The target was a Roadblock/LAMTOR2 domain-containing protein from Streptomyces.

Target sequence: MLAQNPGALVICDFLIGQEDVVVHTVATRERQAINPLAPAIQQQAGLDLEALSAYLKQAGEAGAGKPVVTASGNVAAVRLKLEGKGDAFLVVAVGDRPGAQDSARVSALAKALASQVR

Starting minibinder sequence: SKVKVKVTPEKISEGDDLPTWRFTFTLDSDADLKKALAKLLAYAQAYIAKVDGEIEKKNIELELEEED

Predicted complex (target, then binder):
Amino acid sequence: MLAQNPGALVICDFLIGQEDVVVHTVATRERQAINPLAPAIQQQAGLDLEALSAYLKQAGEAGAGKPVVTASGNVAAVRLKLEGKGDAFLVVAVGDRPGAQDSARVSALAKALASQVR
Amino acid sequence: SKVKVKVTPEKISEGDDLPTWRFTFTLDSDADLKKALAKLLAYAQAYIAKVDGEIEKKNIELELEEED
């Protein structure tokens, strides 16, 4: 009997010093792994629907391992390179709201974490 | 030195939503985050690769090794 799992969402909440860093990762059997992450991206980056839609398209069209940072600077999404079938995405968020965050830090974290995934 | 962090995953989604697991950590630096997350990402990938029969709800211990 084929037991089919559609995917999984793993959320890691990190408290580093006094700063929240949240990492969402999703792996799906079907394409478009970024879609389950859309509500989190919207909330953490403070995007309206139009900005969210454009961001998801931009991040979904970027190559694996290439982070796309939100205009808010505190969220980065990156497609993970999988061997075999399926799709996977990782989103790093620093802080709990949009602001002038260090976009270099969030981009570097997303890129480093994506490079650790085989 | 070695620092072990015991994490009990909490499943926070059932029914029609994707199975969702949540892990919570307190860390000293971004370097520790990278070590911890690498192990957890492998867990998610194993799930999608249809090894879910071997992935069970259980305590997960992460070994975080610090350089001297």
């Amino acid at each position: 009997m084929l037991a089919q799992n559609p995917g999984a969402l793993v959320i890691c909440d990190f408290l580093i010093g006094q700063e929240d860093v949240v990492v969402h990762t999703v792996a799906t059997r079907e394409r478009q792994a970024i879609n389950p992450l859309a509500p989190a991206i919207q909330q953490q980056a403070g995007l309206d629907l139009e900005a969210l839609s454009a961001y998801l398209k931009q991040a979904g069209e970027a190559g694996a391992g290439k982070p796309v940072v939100t205009a808010s600077g505190n969220v980065a999404a990156v497609r993970l390179k999988l061997e075999g079938k399926g799709d996977a995405f990782l989103v790093v968020a620093v802080g709990d709201r949009p602001g002038a965050q260090d976009s270099a830090r969030v981009s570097a974290l997303a890129k480093a974490l994506a490079s650790q995934v085989r | 030195s070695k620092v072990k962090v015991k994490v009990t995953p909490e499943k926070i989604s059932e029914g029609d939503d994707l199975p969702t697991w949540r892990f919570t950590f307190t860390l000293d630096s971004d370097a520790d985050l990278k070590k911890a997350l690498a192990k957890l990402l492998a867990y998610a990938q194993a799930y999608i690769a249809k090894v879910d029969g071997e992935i069970e709800k259980k305590n997960i211990e992460l070994e975080l090794e610090e350089e001297d």

All structures and outcomes described here were predicted by computation and judged at the binding interface, not measured.

## Step 1: A36S

A36S, in the binder's first helix, ranked better than the starting design and became the running best. The alanine had only grazed target F14, and the serine made no lasting target contact. Nearby, binder L40 gained packing against target F14, while binder L37 lost touch with target V23. The contacts at position 36 itself did not explain the gain.

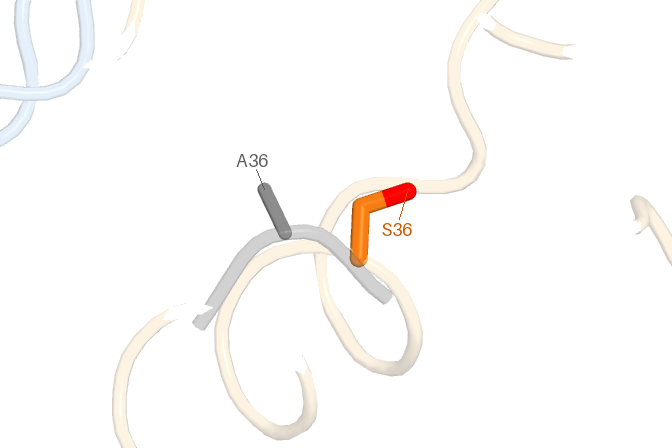
A36S, with the old side chain in gray and the new one in orange; target residues, blue in close-ups, are too distant to appear here. Throughout, dashed lines are the polar contacts of just the one model drawn; only those that persist from model to model count as bonds in the text.

## Step 2: F25N/Q45Y

F25N/Q45Y was expected to reduce affinity relative to the running best. In the binder's second strand, F25 had lain against target C12 and F14 while its backbone hydrogen-bonded to target D13 and L15. Binder Q45, in the helix, had only brushed target V117. The variant could not be placed reliably on the target. Trading a hydrophobic ring for a small polar amide was a plausible cause, though the two substitutions were not separated.

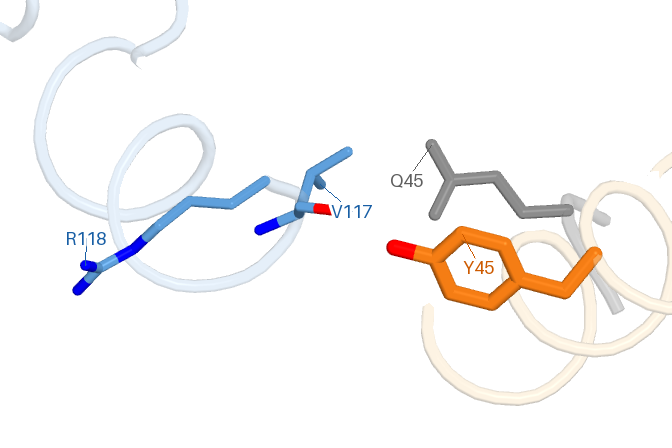
Q45Y, shown with target V117 and R118.

## Step 3: T20W

With T20W, the design ranked far worse. The threonine, in the binder's second strand, had rested against target L9 and I11, and with tryptophan there no dependable binding arrangement emerged. Threonine's compact, beta-branched side chain suits a strand, and the large indole probably could not fit against those two target side chains.

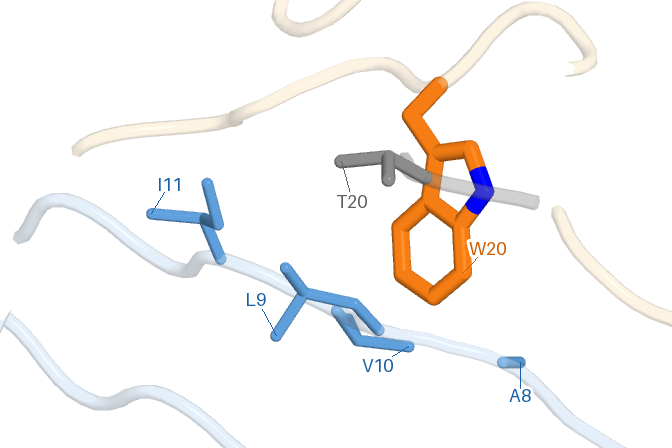
T20W beside target A8, L9, V10 and I11.

## Step 4: L18S/F23A

The pair L18S/F23A ranked worse than the running best. From a binder loop, L18 had touched target G7, A8, L9 and P36, while F23 in the binder's strand had covered target V10. Both substitutions removed nonpolar surface, which may be why the predicted complex became uncertain. How much each contributed was unclear.

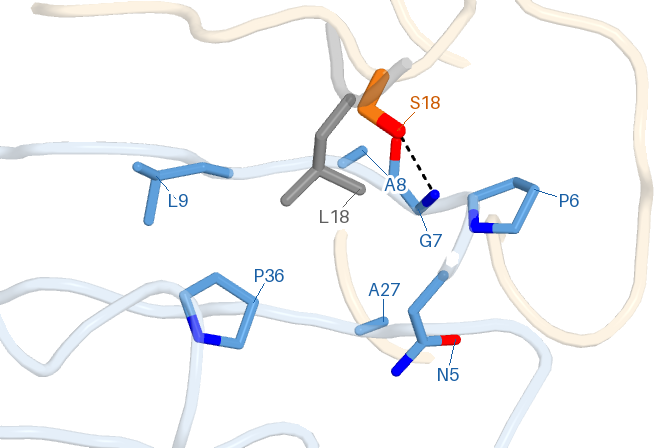
L18S among target residues including G7, A8, L9 and P36.

## Step 5: L18N/T20W

L18N/T20W was expected to reduce affinity sharply. A polar asparagine replaced the binder's loop leucine near target P36, and tryptophan again replaced the threonine beside target L9 and I11. The binder's position was left unresolved. Since T20W alone had caused a large drop, this step said little about the asparagine.

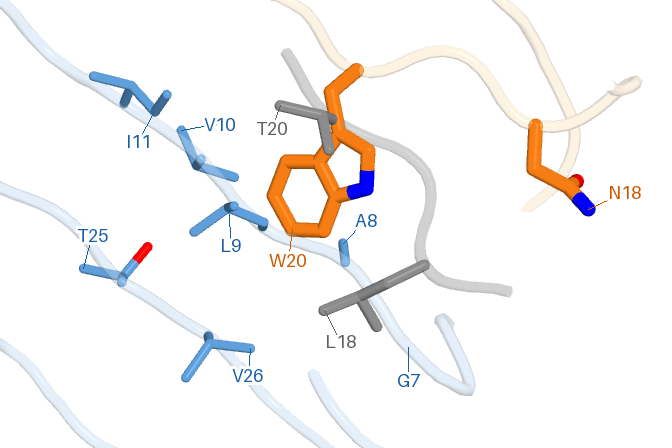
L18N/T20W with target G7 through I11, T25 and V26.

## Step 6: F23W/T24H

Two neighboring strand substitutions, F23W/T24H, ranked worse. Binder W23 kept the backbone hydrogen bonds to target I11 and D13 but lost the phenylalanine's packing on target V10. Binder H24 touched and hydrogen-bonded to target D13, giving up the threonine's contact with target L15. The new polar interaction apparently did not repay the lost nonpolar packing.

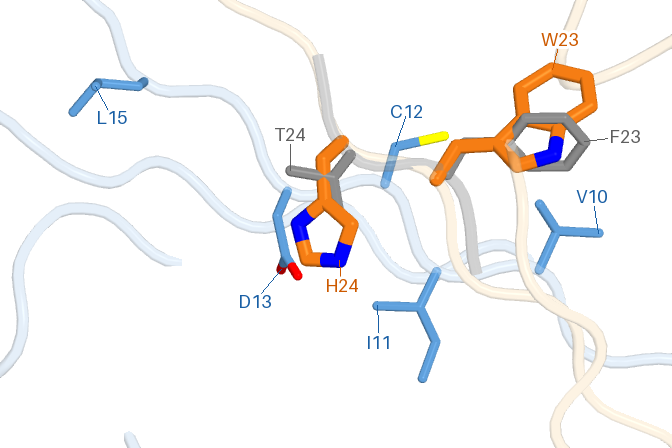
F23W/T24H opposite target V10 through D13 and L15.

## Step 7: F23Y/D28I

Reduced affinity was predicted for F23Y/D28I. The first substitution added a hydroxyl to the binder ring that had met target V10, and the second made a loop position at the fringe of target I16 hydrophobic. No trustworthy complex was obtained. Burying a hydroxyl without a partner is costly and could have mattered here, but an effect of the loop change could not be excluded.

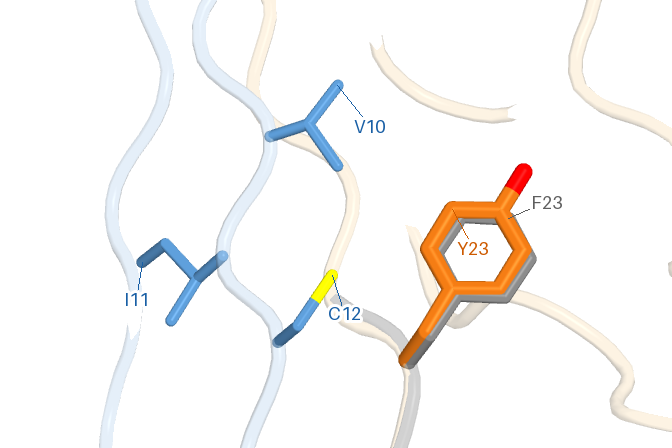
F23Y near target V10, I11 and C12.

## Step 8: W21Y/Q45P

The W21Y/Q45P variant ranked worse. Binder W21 had held target L9 and I11 through backbone hydrogen bonds, which tyrosine could also make in principle, but the variant's placement was too uncertain to tell. Proline lacks the amide hydrogen that a helix relies on, so disruption of the binder's helix at position 45 was the likelier, though unproven, explanation.

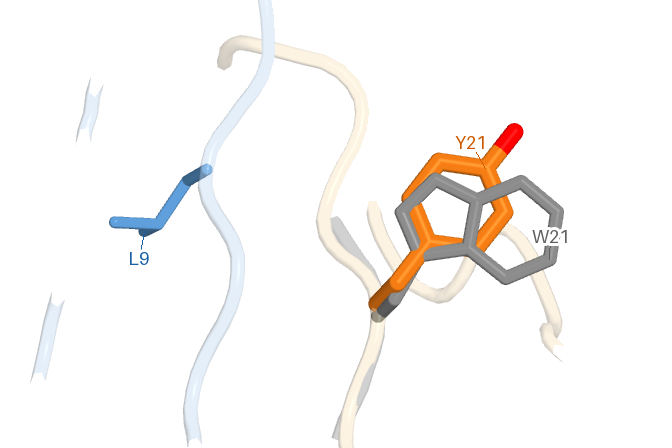
W21Y next to target L9.

## Step 9: L41A

On its own, L41A was expected to reduce affinity. This leucine in the binder's helix had reached target C12, F14 and V23 on the strands, as well as target L113 and V117. Alanine retained only the V117 contact, and the binder shifted, with its L37 losing target F14. A few contacts formed elsewhere, but a methyl group seemed too small to fill this hydrophobic site.

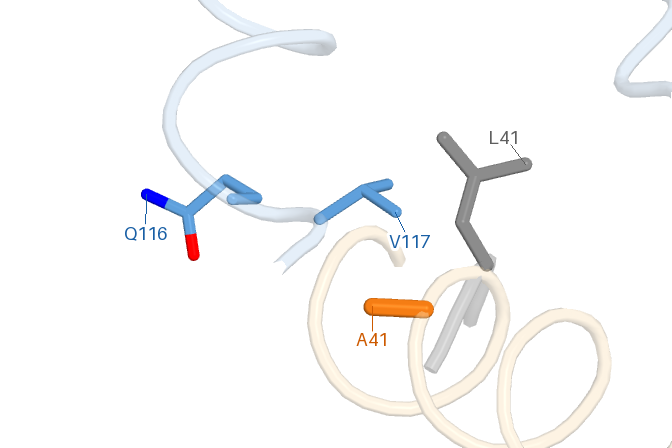
L41A with target Q116 and V117.

## Step 10: L41N/I48L

L41N/I48L, both in the binder's helix, ranked worse and gave no reliable model of the complex. Asparagine is close to leucine in size but polar, a poor match for the patch around target F14, V23 and L113. This suggested that binder position 41 needed hydrophobicity as well as bulk, although replacing binder I48, which had touched target V10, may have contributed.

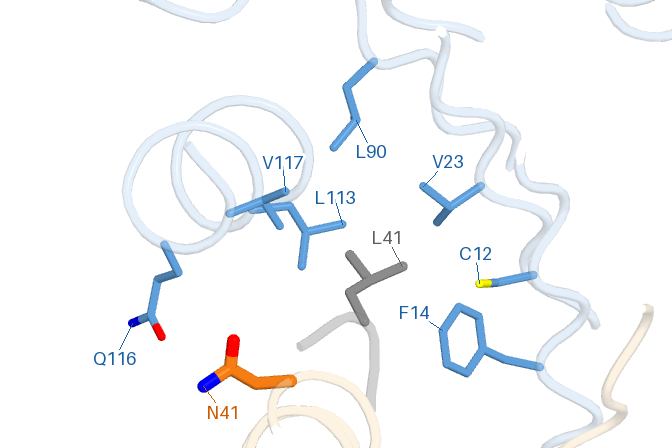
L41N amid target residues including C12, F14, V23, L113 and V117.

## Step 11: R22V

The strand substitution R22V ranked worse. Binder R22 had both leaned on target I11 and formed a salt bridge with target D13. Valine preserved the I11 contact but could not pair with the charge, and binder L18 and T24 lost contact with target L9 and L15, respectively. Valine normally suits strands, so the missing salt bridge was the most likely cost.

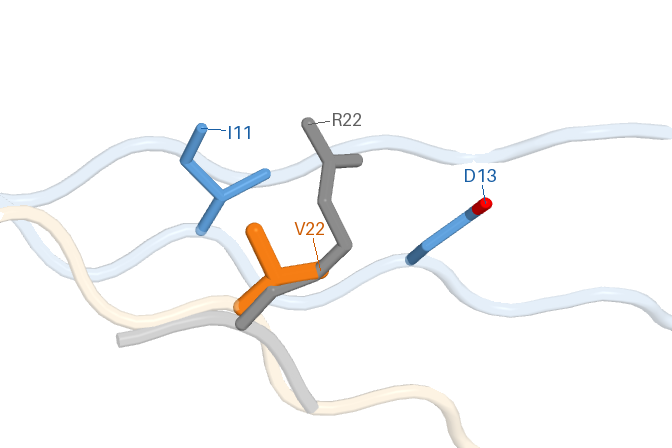
R22V across from target I11 and D13.

## Step 12: L18Y/T20Q

L18Y/T20Q left the ranking essentially unchanged and was not carried forward. Binder Y18 still met target G7 and P36, and reached target V26 in place of A8 and L9. Binder Q20 only skimmed target L9 and I11, while new contacts appeared between the binder's helix and target M1 and N5. Gains and losses may have cancelled, with flexible glutamine perhaps easier to accommodate than tryptophan had been.

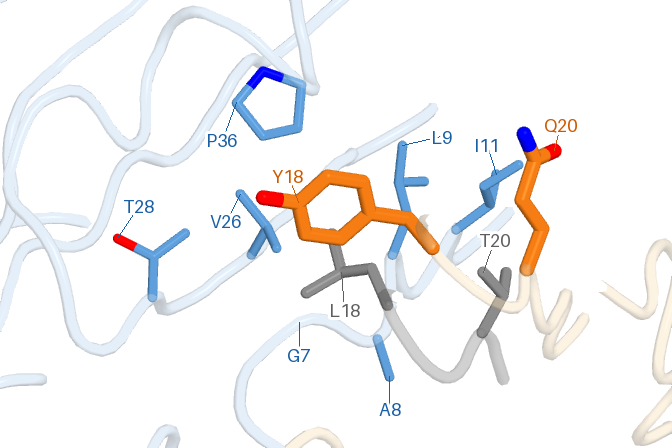
L18Y/T20Q with target residues including G7, L9, I11, V26 and P36.

## Step 13: F23I

Affinity was expected to fall with F23I. The binder's phenylalanine had sat against target V10 in the middle of the paired strand, and with isoleucine the binder found no convincing placement. Because isoleucine is hydrophobic and favors strands, this single change suggested that the site depended on the shape or reach of the phenyl ring.

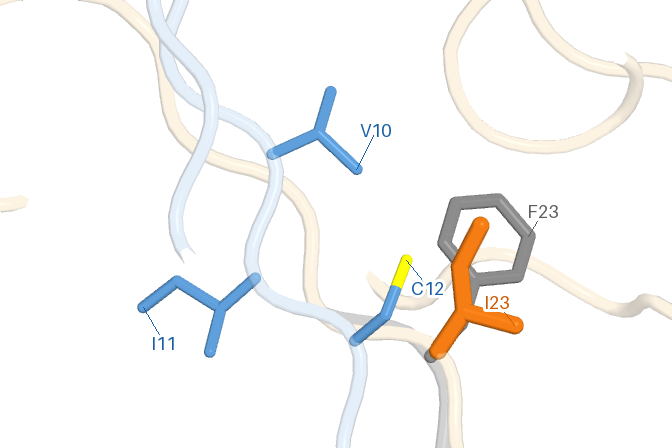
F23I facing target V10, I11 and C12.

## Step 14: P19E/L37M

Together, P19E/L37M ranked worse. Binder P19, in the loop leading into the strand, had made a backbone hydrogen bond to target L9, and binder L37 had contacted target F14 from the helix. The variant's contacts could not be assigned with confidence. Both new residues are more flexible than the old ones, which might have loosened the fit, but neither was tested alone.

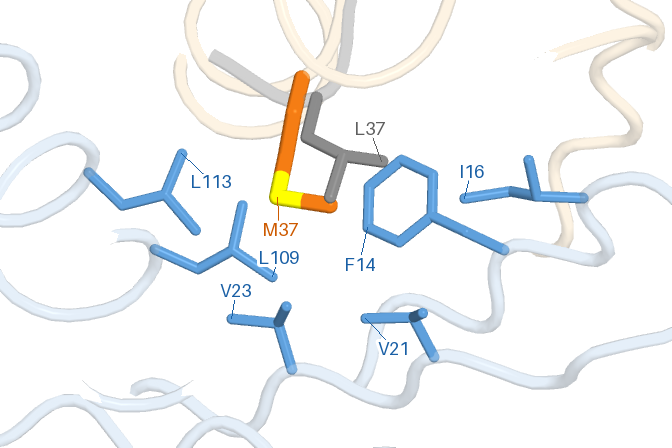
L37M with target F14, I16, V21, V23, L109 and L113.

## Step 15: F25Y/L41Y

Introducing two tyrosines, F25Y/L41Y, was expected to reduce affinity. Binder F25 and L41 had converged on target C12 and F14, one from the strand and one from the helix. The prediction no longer settled on a clear complex. This nonpolar region may have lacked room for a ring at position 41, or partners for the added hydroxyls.

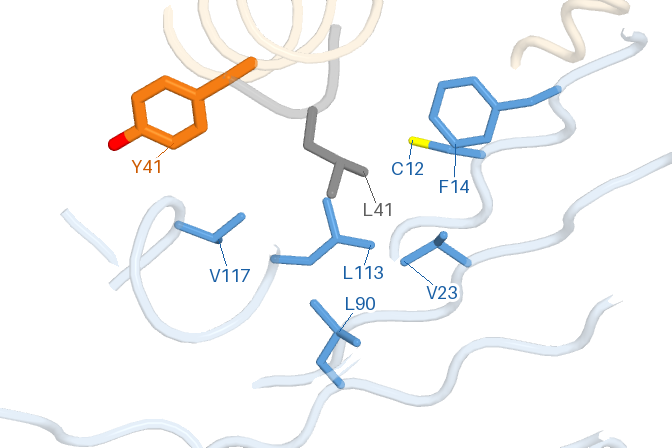
L41Y among target C12, F14, V23, L90, L113 and V117.

## Step 16: L37I/A38L

The helix pair L37I/A38L ranked better and joined A36S in the running best. Binder I37 kept the contact with target F14 and added target V21 and L113. Where binder A38 had touched only target Q116, L38 also reached target L113 and made a backbone hydrogen bond with Q116. Binder L41 lost target V117, but broader hydrophobic coverage of the target's last helix probably outweighed that. Neither substitution could be credited separately.

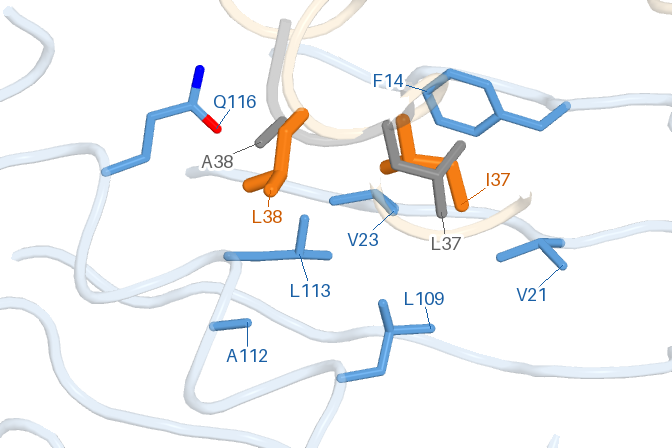
L37I/A38L with target residues including F14, V21, L113 and Q116.

## Step 17: S29Y/I48W

Against the updated running best, S29Y/I48W ranked far worse. In a binder loop, S29 had lightly touched target I16 and G17, and tyrosine grazed only G17. In the helix, W48 kept the isoleucine's contact with target V10 and added target A8. Binder K34 lost target L109, but other contacts were gained, so the contacts did not account for so large a drop.

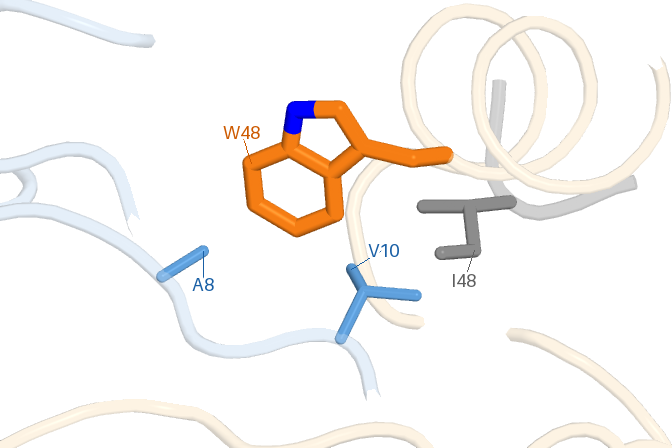
I48W beside target A8 and V10.

## Step 18: W21F/K34I

W21F/K34I was expected to enhance affinity greatly, and both substitutions entered the running best. Binder F21 retained the backbone hydrogen bonds to target L9 and I11 and added packing against target A8. In the binder's helix, K34 had touched target L109 and A112, whereas I34 touched only A112. The smaller ring may have seated better, and an uncharged side chain may have suited the nonpolar face of the target helix. Several contacts were lost elsewhere, however, and neither the size of the gain nor its source was clear.

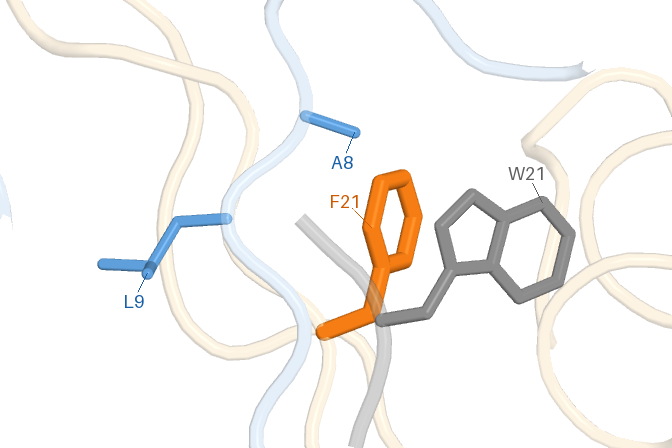
W21F alongside target A8 and L9.

## Step 19: D30K/Y43F

The design carrying D30K/Y43F ranked far worse, with no credible bound arrangement. Binder D30, in a loop, had rested on target I16, while binder Y43 in the helix had no consistent target contact. In the starting design D30 had formed a salt bridge with target R105, so lysine might have introduced repulsion. Removing the Y43 hydroxyl could also have affected the binder's own fold.

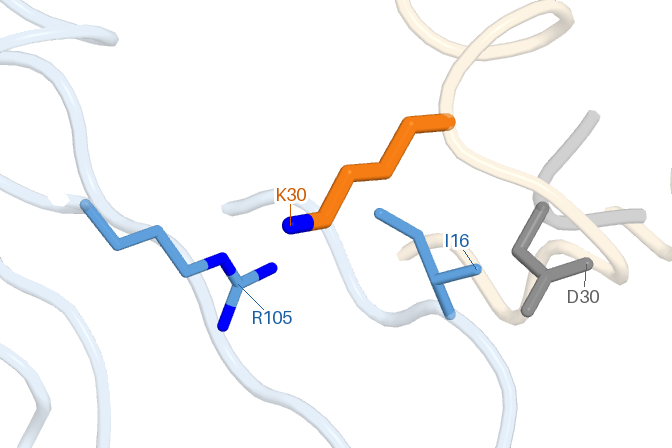
D30K near target I16 and R105.

## The resulting design and the target's preferences

The best design overall came from step 18. It carried W21F/K34I/A36S/L37I/A38L and ranked far better than the start, with a confidently predicted interface.

Final minibinder sequence: SKVKVKVTPEKISEGDDLPTFRFTFTLDSDADLIKSILKLLAYAQAYIAKVDGEIEKKNIELELEEED

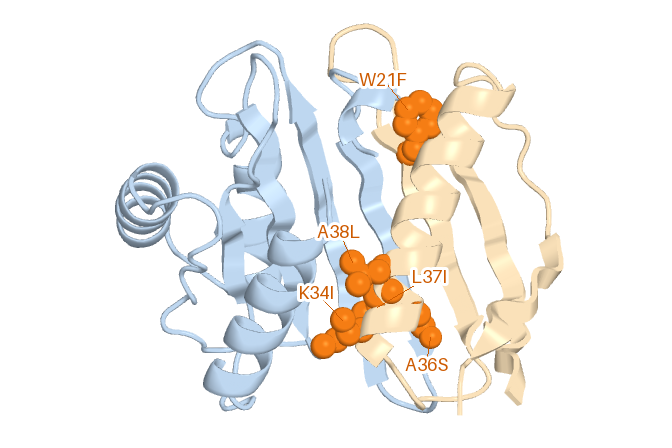
The whole final complex, with the target in pale blue, the binder in pale orange and the side chains that differ from the start as orange spheres.

The predictions favored a binder that paired a strand with the target, using the backbone at binder positions 19, 21, 23, 25 and 27 to hydrogen-bond to target L9, I11, D13 and L15. Along it, the best design placed phenylalanines at 21, 23 and 25 over target A8, V10, C12 and F14, a compact threonine at 20, and an arginine at 22 to pair with target D13.

On the binder's helix, the predictions favored aliphatic side chains: leucine at 41 against target C12, F14 and V23, and isoleucines at 34 and 37 with leucine at 38 toward target A112, L113 and Q116. The substitutions at 21, 34, 37 and 38 were supported only in pairs, and serine at 36 helped without a steady contact.

Single substitutions argued against tryptophan at binder position 20, valine at 22, isoleucine at 23 and alanine at 41. Less directly, paired ones argued against polar groups at 23, 25 and 41, lysine at 30, proline in the helix, and large aromatics at 29 and 48. Overall, the predictions favored closely fitting hydrophobic side chains around an intact strand pairing and its salt bridge.